# Substitutions in a minibinder against a bacterial Rrf2 family transcriptional regulator

Target sequence: MAGILEEKVFVEKVKSIMFDFKVKLSVNARFLYVYFLVTEEKPITHTELSEVTNIKSPVTLRKVIHELERNGLIEVTRLSKGQVYKVL

Starting binder sequence, 94 residues: NKEIDKVERELEEVGYQVIKLLYAFVKTGAAKKTKKKAKKLRKIAKRLLKKAKKELKKAGKDPKKVKRLKRIVDRILFILQFIRFIIMKAEEAQ

Predicted structure:
């Protein structure tokens, strides 16, 4: 279960993002990053991701995903059943 | 800088508790409990922000203290954003 981390490891990863002033992320991007960190790396569609995150705008969701990619925080792999988001 | 060190330690503790709260919310979906805890952490973070701003005023023109304290204030503001987001998500889940 790649998305389930020991609480200590989870805290250290998120803490570095929160306290590193060089990483400028929107609140939605920080939430999405943590979501990917605690969930399994399984294919998920944009529609499904919109539902579980409550980011209803497809434009906003894509912008948030791009924010994470642009900052080197996730890797996106496209598959037939959806996208796999890997936390780097 | 005994008071600045104390503010920084308190900041780290609040940040730790906010992150743990988010972890627990994502795992359990306990919206009411999460909202209640988040509001308590918001109060603590706001008090800490006041302390950090007071120390920043006391630092005057000391460039090392000012740089350190501005970083501390920015971190508290990030934590407050995160807490607001947690409250919003908990309210959406109710």
């Amino acid at each position: 279960m790649a998305g389930i981390l020991e609480e200590k490891v989870f805290v250290e990863k998120v803490k570095s993002i929160m306290f590193d002033f060089k990483v400028k992320l929107s609140v939605n991007a920080r939430f999405l990053y943590v979501y990917f960190l605690v969930t399994e790396e399984k294919p998920i569609t944009h529609t499904e991701l919109s539902e579980v995150t409550n980011i209803k705008s497809p434009v906003t969701l894509r912008k948030v995903i791009h924010e994470l990619e642009r900052n080197g925080l996730i890797e996106v792999t496209r598959l037939s059943k959806g996208q796999v988001y890997k936390v780097l | 800088n005994k008071e600045i060190d104390k503010v920084e330690r308190e900041l780290e503790e609040v940040g730790y508790q906010v992150i743990k709260l988010l972890y627990a919310f994502v795992k359990t979906g306990a919206a009411k409990k999460t909202k209640k805890k988040a509001k308590k952490l918001r109060k603590i973070a706001k008090r800490l922000l006041k302390k950090a701003k007071k120390e920043l005023k006391k630092a005057g023109k000391d460039p090392k203290k000012v740089k350190r304290l501005k970083r501390i204030v920015d971190r508290i503001l990030f934590i407050l954003q995160f807490i607001r987001f947690i409250i919003m998500k908990a309210e959406e889940a109710q």

The site on the target is mostly helical and largely hydrophobic. Binder helix 1 lies against target F10, V11, V14 and their neighbours, while binder helix 3 meets target F21, V27, R30, F31 and V34. Both helices reach target M18 and F19. All structures and binding effects here are computational predictions, not measurements.

## Helix 3 and the central hydrophobic surface

Trial 1 tests K89Y, and predicted affinity stays level with that of the starting design. Binder K89 has no stable contact with the target, and the tyrosine variant cannot be placed reliably. Lysine is kept.

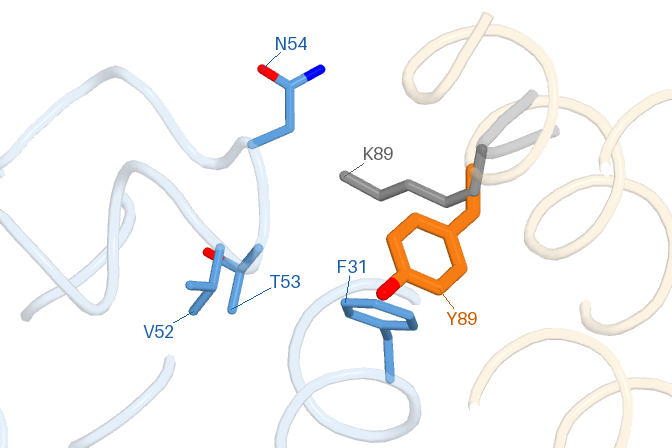
K89Y, overlaid on the earlier pose, with the old side chain gray, the new one orange and target F31, V52, T53 and N54 blue. Here and below, any dashes link polar atoms that lie close in one sampled model; the text goes by what most predictions agree on, which may be fewer bonds.

With K89Q in trial 2, the modelled binder appears to bind just as tightly. Glutamine only grazes target V52, which suggests that this position is peripheral. K89 again stays.

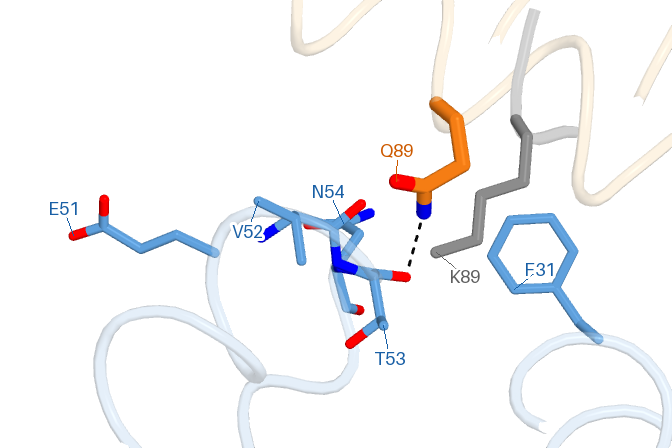
K89Q with target F31, E51, V52, T53 and N54.

If F85D were made, as in trial 3, binding would be expected to suffer. Binder F85 rests against target F31, whereas the aspartate variant has no dependable pose. A short, charged group is probably a poor partner for that aromatic ring.

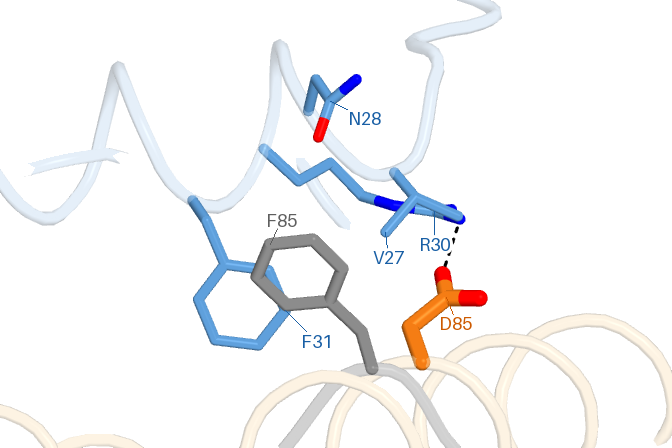
F85D with target V27, N28, R30 and F31.

Next to the running best, the I19K variant of trial 4 is predicted to bind worse. Binder I19 nestles among target F10, V11, V14, K15 and M18. The variant's pose is uncertain, but lysine would presumably bring a positive charge into a mostly nonpolar patch beside target K15.

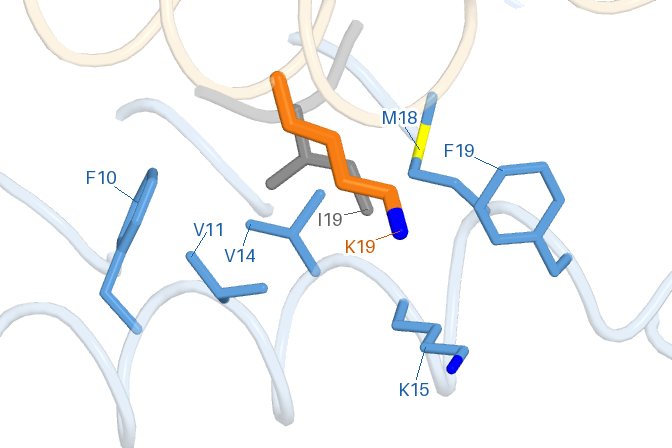
I19K with target F10, V11, V14, K15, M18 and F19.

For the F78L variant in trial 5, predicted affinity rises. Phenylalanine contacts only target R30, while leucine also reaches M18, V27 and F31, and binder M88 gains a contact with target V52. The smaller, branched side chain may let helix 3 settle more closely. F78L is carried forward.

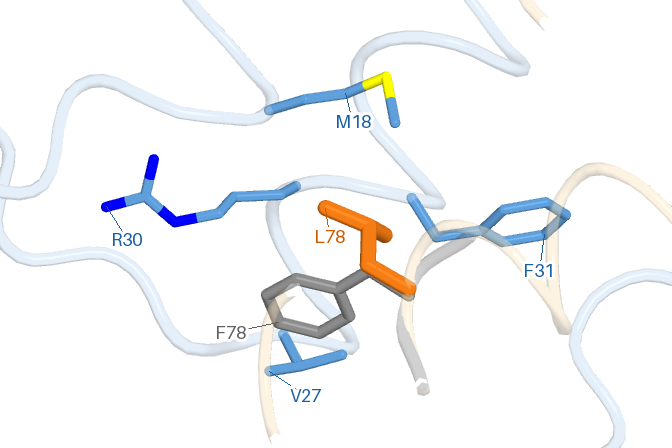
F78L, with the old binder overlaid on the new pose, beside target M18, V27, R30 and F31.

With L77I in trial 6, computed binding is about as tight as before. Neither isomer touches the target consistently, and the substitution is not kept.

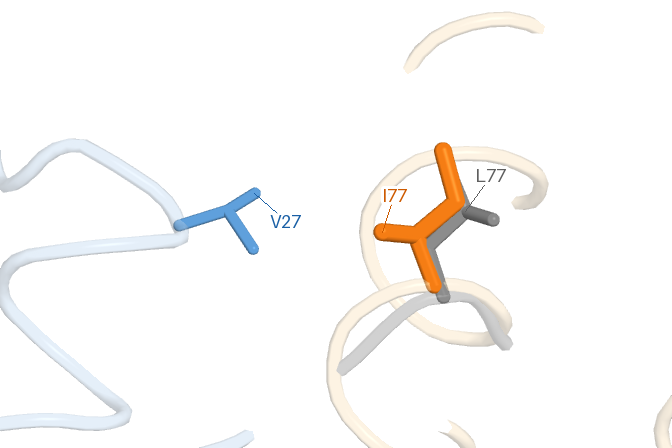
L77I with target V27.

Making F85Y, in trial 7, is predicted to improve binding greatly. In the running best, F85 lies against target F31, Y35, V38 and V52, and tyrosine keeps all of these except V38. Its hydroxyl may suit a partly exposed edge, but no new hydrogen bond appears, so the contacts do not explain the large gain. F85Y joins F78L in the running best.

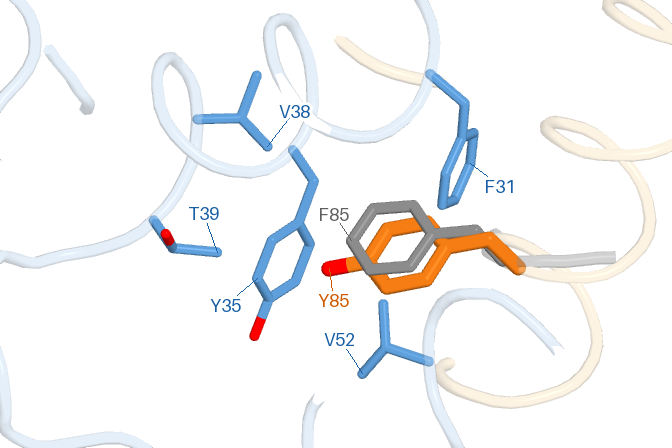
F85Y with target F31, Y35, V38, T39 and V52.

Next to this running best, the I19Y variant of trial 8 is predicted to bind far worse. The isoleucine's seat among target F10, V11, V14, K15 and M18 gives way to an unresolved pose. As lysine also fares poorly, the patch probably prefers a compact, nonpolar side chain.

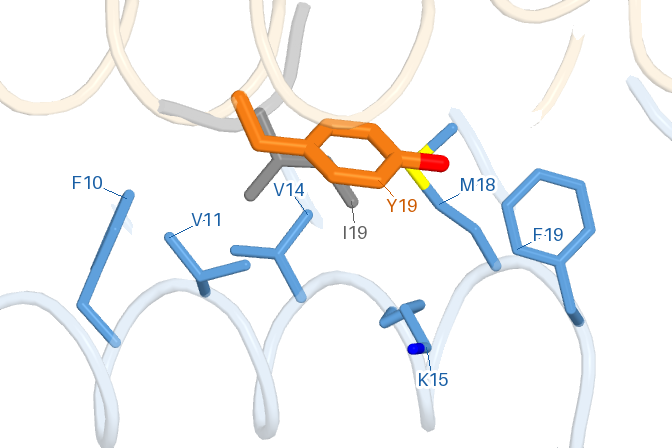
I19Y with target F10, V11, V14, K15, M18 and F19.

For L78P in trial 9, predicted affinity falls sharply. Proline retains target M18 and V27 but loses R30 and F31. Binder D74 also leaves target V27, and binder R75 loses its hydrogen bond to the backbone of target F19. Proline has less reach than leucine and lacks the amide hydrogen used in helical bonding, so it may both underfill the site and distort the helix.

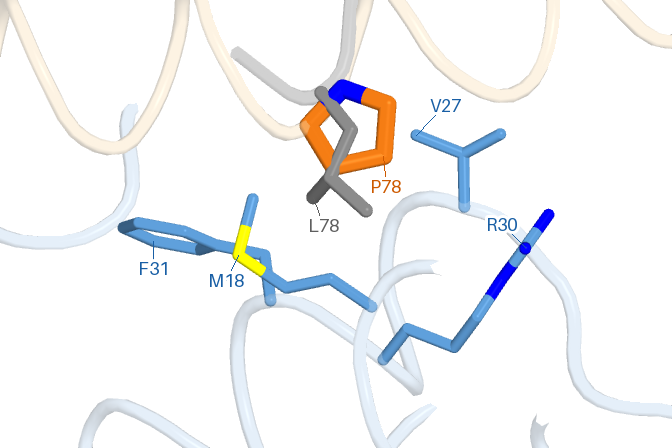
L78P with target M18, V27, R30 and F31.

## The rim and the target's backbone

With Y23F in trial 10, the modelled binder appears to bind less tightly. Either ring lies against target E6, E7 and F10, but only tyrosine hydrogen-bonds to the backbone of target L5 and E7. Losing the hydroxyl is the likely cost, and Y23 stays.

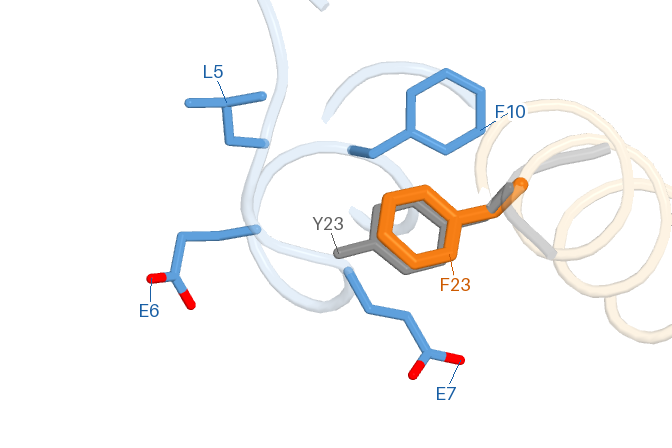
Y23F with target L5, E6, E7 and F10.

If R84H were made, as in trial 11, predicted binding would be severely compromised. Binder R84 hydrogen-bonds to the backbone of target E51 and V52 and leans on N54. Histidine holds no lasting contact, and binder Q81 loses a hydrogen bond to the backbone of target T53. Arginine's length and multiple donors seem well matched to this stretch of backbone.

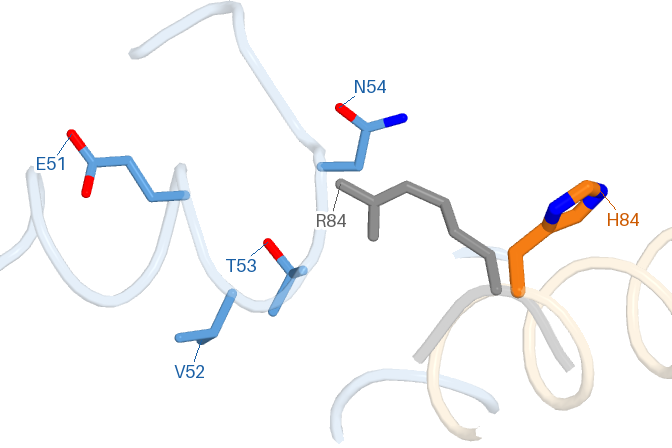
R84H with target E51, V52, T53 and N54.

Compared with the running best, the R75Q variant of trial 12 is predicted to bind equally well. Glutamine gives up the hydrogen bond to the backbone of target F19, still touches that residue and adds target F21. The bond thus seems dispensable or offset, and the running best is unchanged.

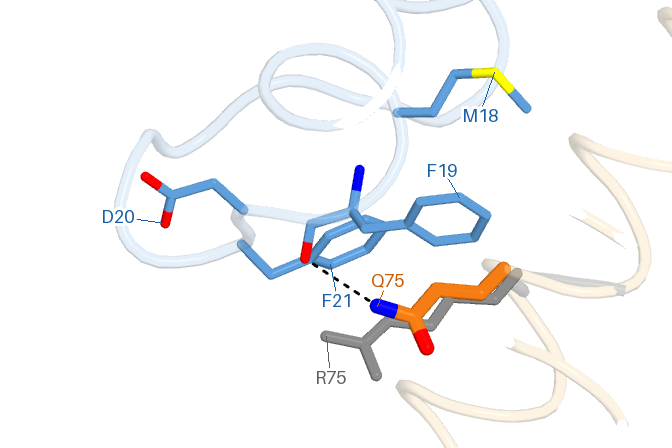
R75Q with target M18, F19, D20 and F21.

Trial 13 combines L11M, L22F, F82S and R84K, and predicted affinity falls steeply. Beforehand, binder L11 brushes target F19, binder L22 meets target F10, binder F82 covers target M18, F31 and V34, and binder R84 makes its backbone bonds. The variant yields no trustworthy pose. Lost nonpolar surface at 82 and fewer donors at 84 are plausible causes, but no substitution can be singled out.

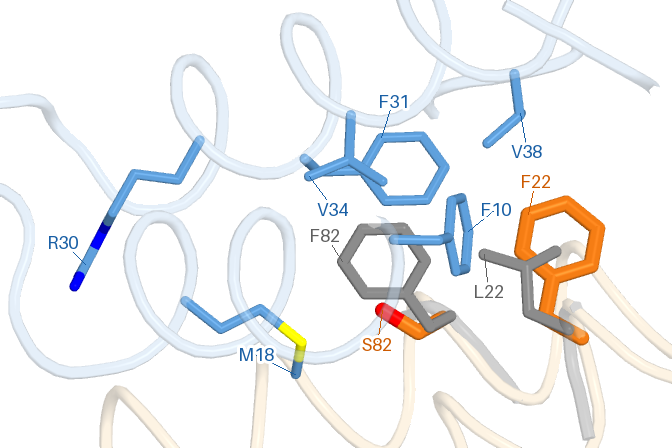
L22F and F82S, overlaid on the earlier pose, with target F10, M18, R30, F31, V34 and V38.

With R75P in trial 14, the binder is predicted to bind more tightly. Proline forfeits the backbone hydrogen bond and sits against target F19 and F21. Binder L11, R71 and L77 gain contacts with target F19, F21 and V27, respectively, while binder I79 loses target F19. Glutamine reaches the same two rings without benefit, so the gain may reflect proline's nonpolar ring or a shift in how the helix sits. R75P is carried forward.

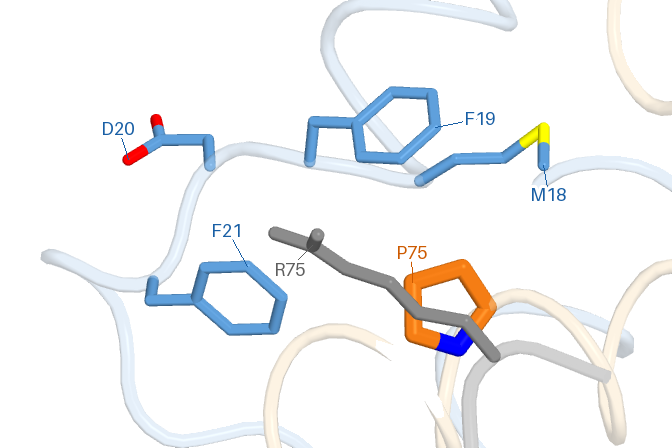
R75P with target M18, F19, D20 and F21.

## Around target K15, M18 and F31

Making E12D, Y16E, L77I and F82L together, in trial 15, is expected to improve binding. Binder position 16 trades a contact with target V11 for a salt bridge and close contact with target K15. Binder L82 keeps target F31 and V34 but gives up V14 and M18. Binder position 12 stays off the interface, and 77 stays against target V27. Elsewhere, binder P75 gains target M18 and binder L78 loses target V27. The charge pair may help, but its effect is not isolated. All four substitutions are kept.

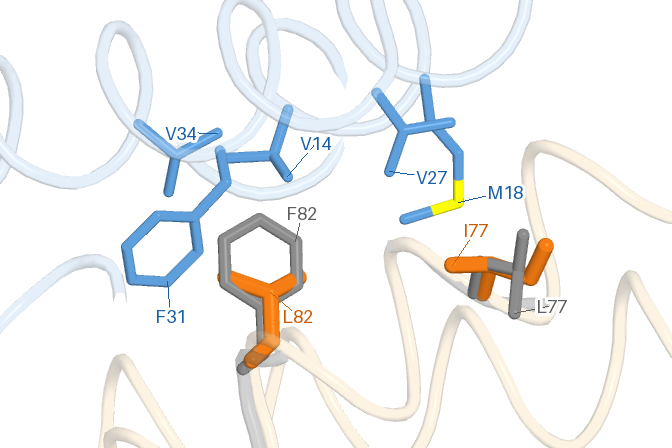
F82L and L77I with target V14, M18, V27, F31 and V34.

Next to the running best, the trial 16 variant with I19G, D74H, P75E and I77L is predicted to bind far worse. Glycine only skims target F10, V11 and V14 and no longer reaches K15 or M18. Binder position 74 moves from target V27 to F21, binder E75 retains only target F19, and binder L77 disengages. Binder E16 loses its packing against target K15 and lies near the like charge of target E12. Binder L78 and Q81 lose target F31 and N28, respectively, although binder I79 and L82 gain target F19 and M18. Emptying the site at 19 probably contributes, given the other variants there, but the effects cannot be separated.

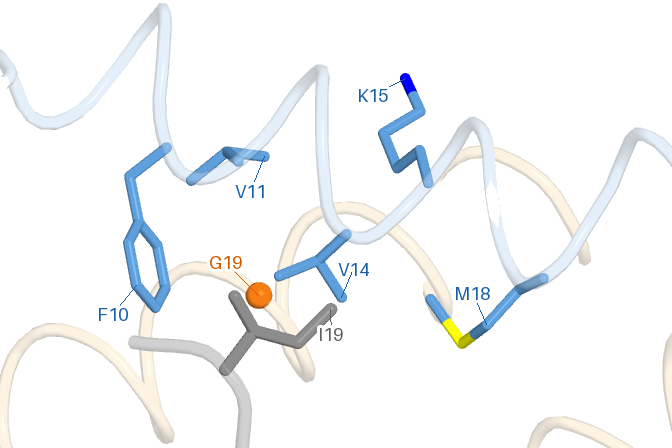
I19G with target F10, V11, V14, K15 and M18.

For I79K in trial 17, predicted affinity drops markedly. Isoleucine contacts target M18, whereas lysine meets F19. Binder I19 and P75 also lose target M18, and binder L11 loses target F19. A charge here seems to unsettle the hydrophobic cluster shared by both helices.

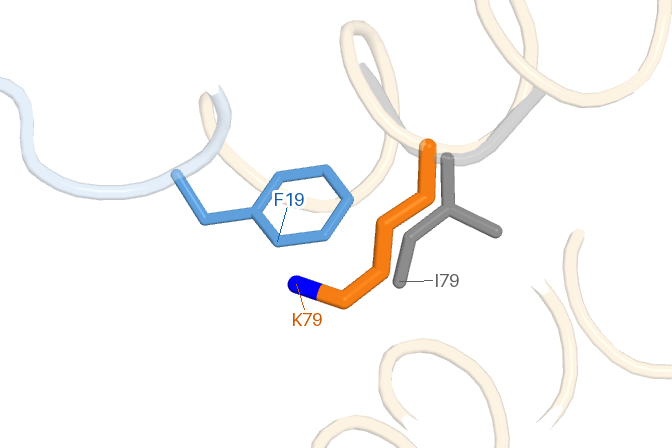
I79K, with the old binder overlaid on the new pose, beside target F19.

With Q81R in trial 18, the modelled binder appears to bind far less tightly. Arginine keeps the hydrogen bond to target N28 and the contact with target F31, and adds a bond to the backbone of target T53. However, binder R84 loses its bonds to target E51 and V52, and binder P75 loses target M18. Two arginines one helical turn apart may crowd or repel each other, outweighing the local gain.

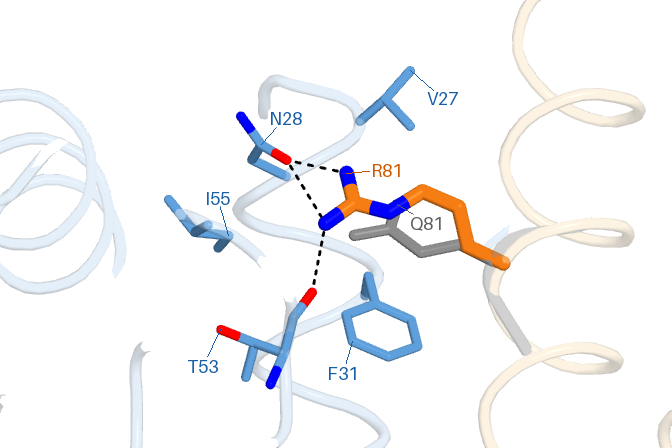
Q81R with target V27, N28, F31, T53 and I55.

## The whole interface

The best design is that of trial 15, which is predicted to bind far better than the start. It carries E12D, Y16E, R75P, L77I, F78L, F82L and F85Y.

Its sequence is: NKEIDKVERELDEVGEQVIKLLYAFVKTGAAKKTKKKAKKLRKIAKRLLKKAKKELKKAGKDPKKVKRLKRIVDPIILILQLIRYIIMKAEEAQ

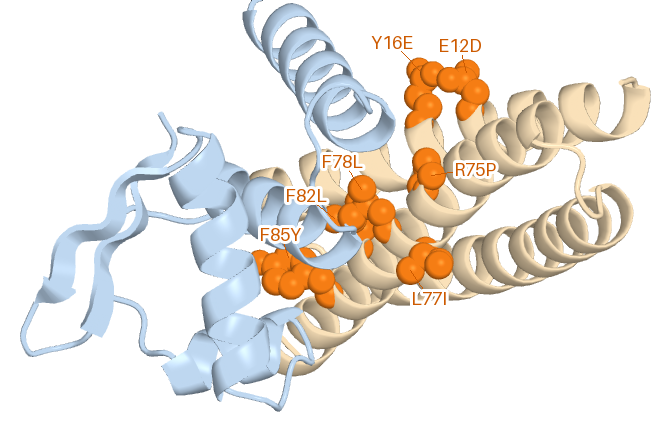
The final complex, with the target pale blue, the binder pale orange and side chains that differ from the start as orange spheres.

The predictions favor a binder that covers the target's hydrophobic surface, from F10 and M18 to F21 and F31, with compact nonpolar side chains: isoleucine at 19 and 79, leucine at 78 and proline at 75. At binder position 85 they strongly favor tyrosine, set against target F31, Y35 and V52.

Around this centre, they favor binder R84 reaching the backbone of target E51 and V52, and binder Q81 bonding to target N28. Tyrosine is preferred to phenylalanine at binder position 23, although its hydrogen bonds are absent from the final model. Binder E16, opposite target K15, and binder L82 are supported only as part of a group.

The predictions disfavor lysine at binder positions 19 and 79, tyrosine at 19, proline at 78, arginine at 81, histidine at 84 and aspartate at 85. The substitutions tried at 89 make little difference.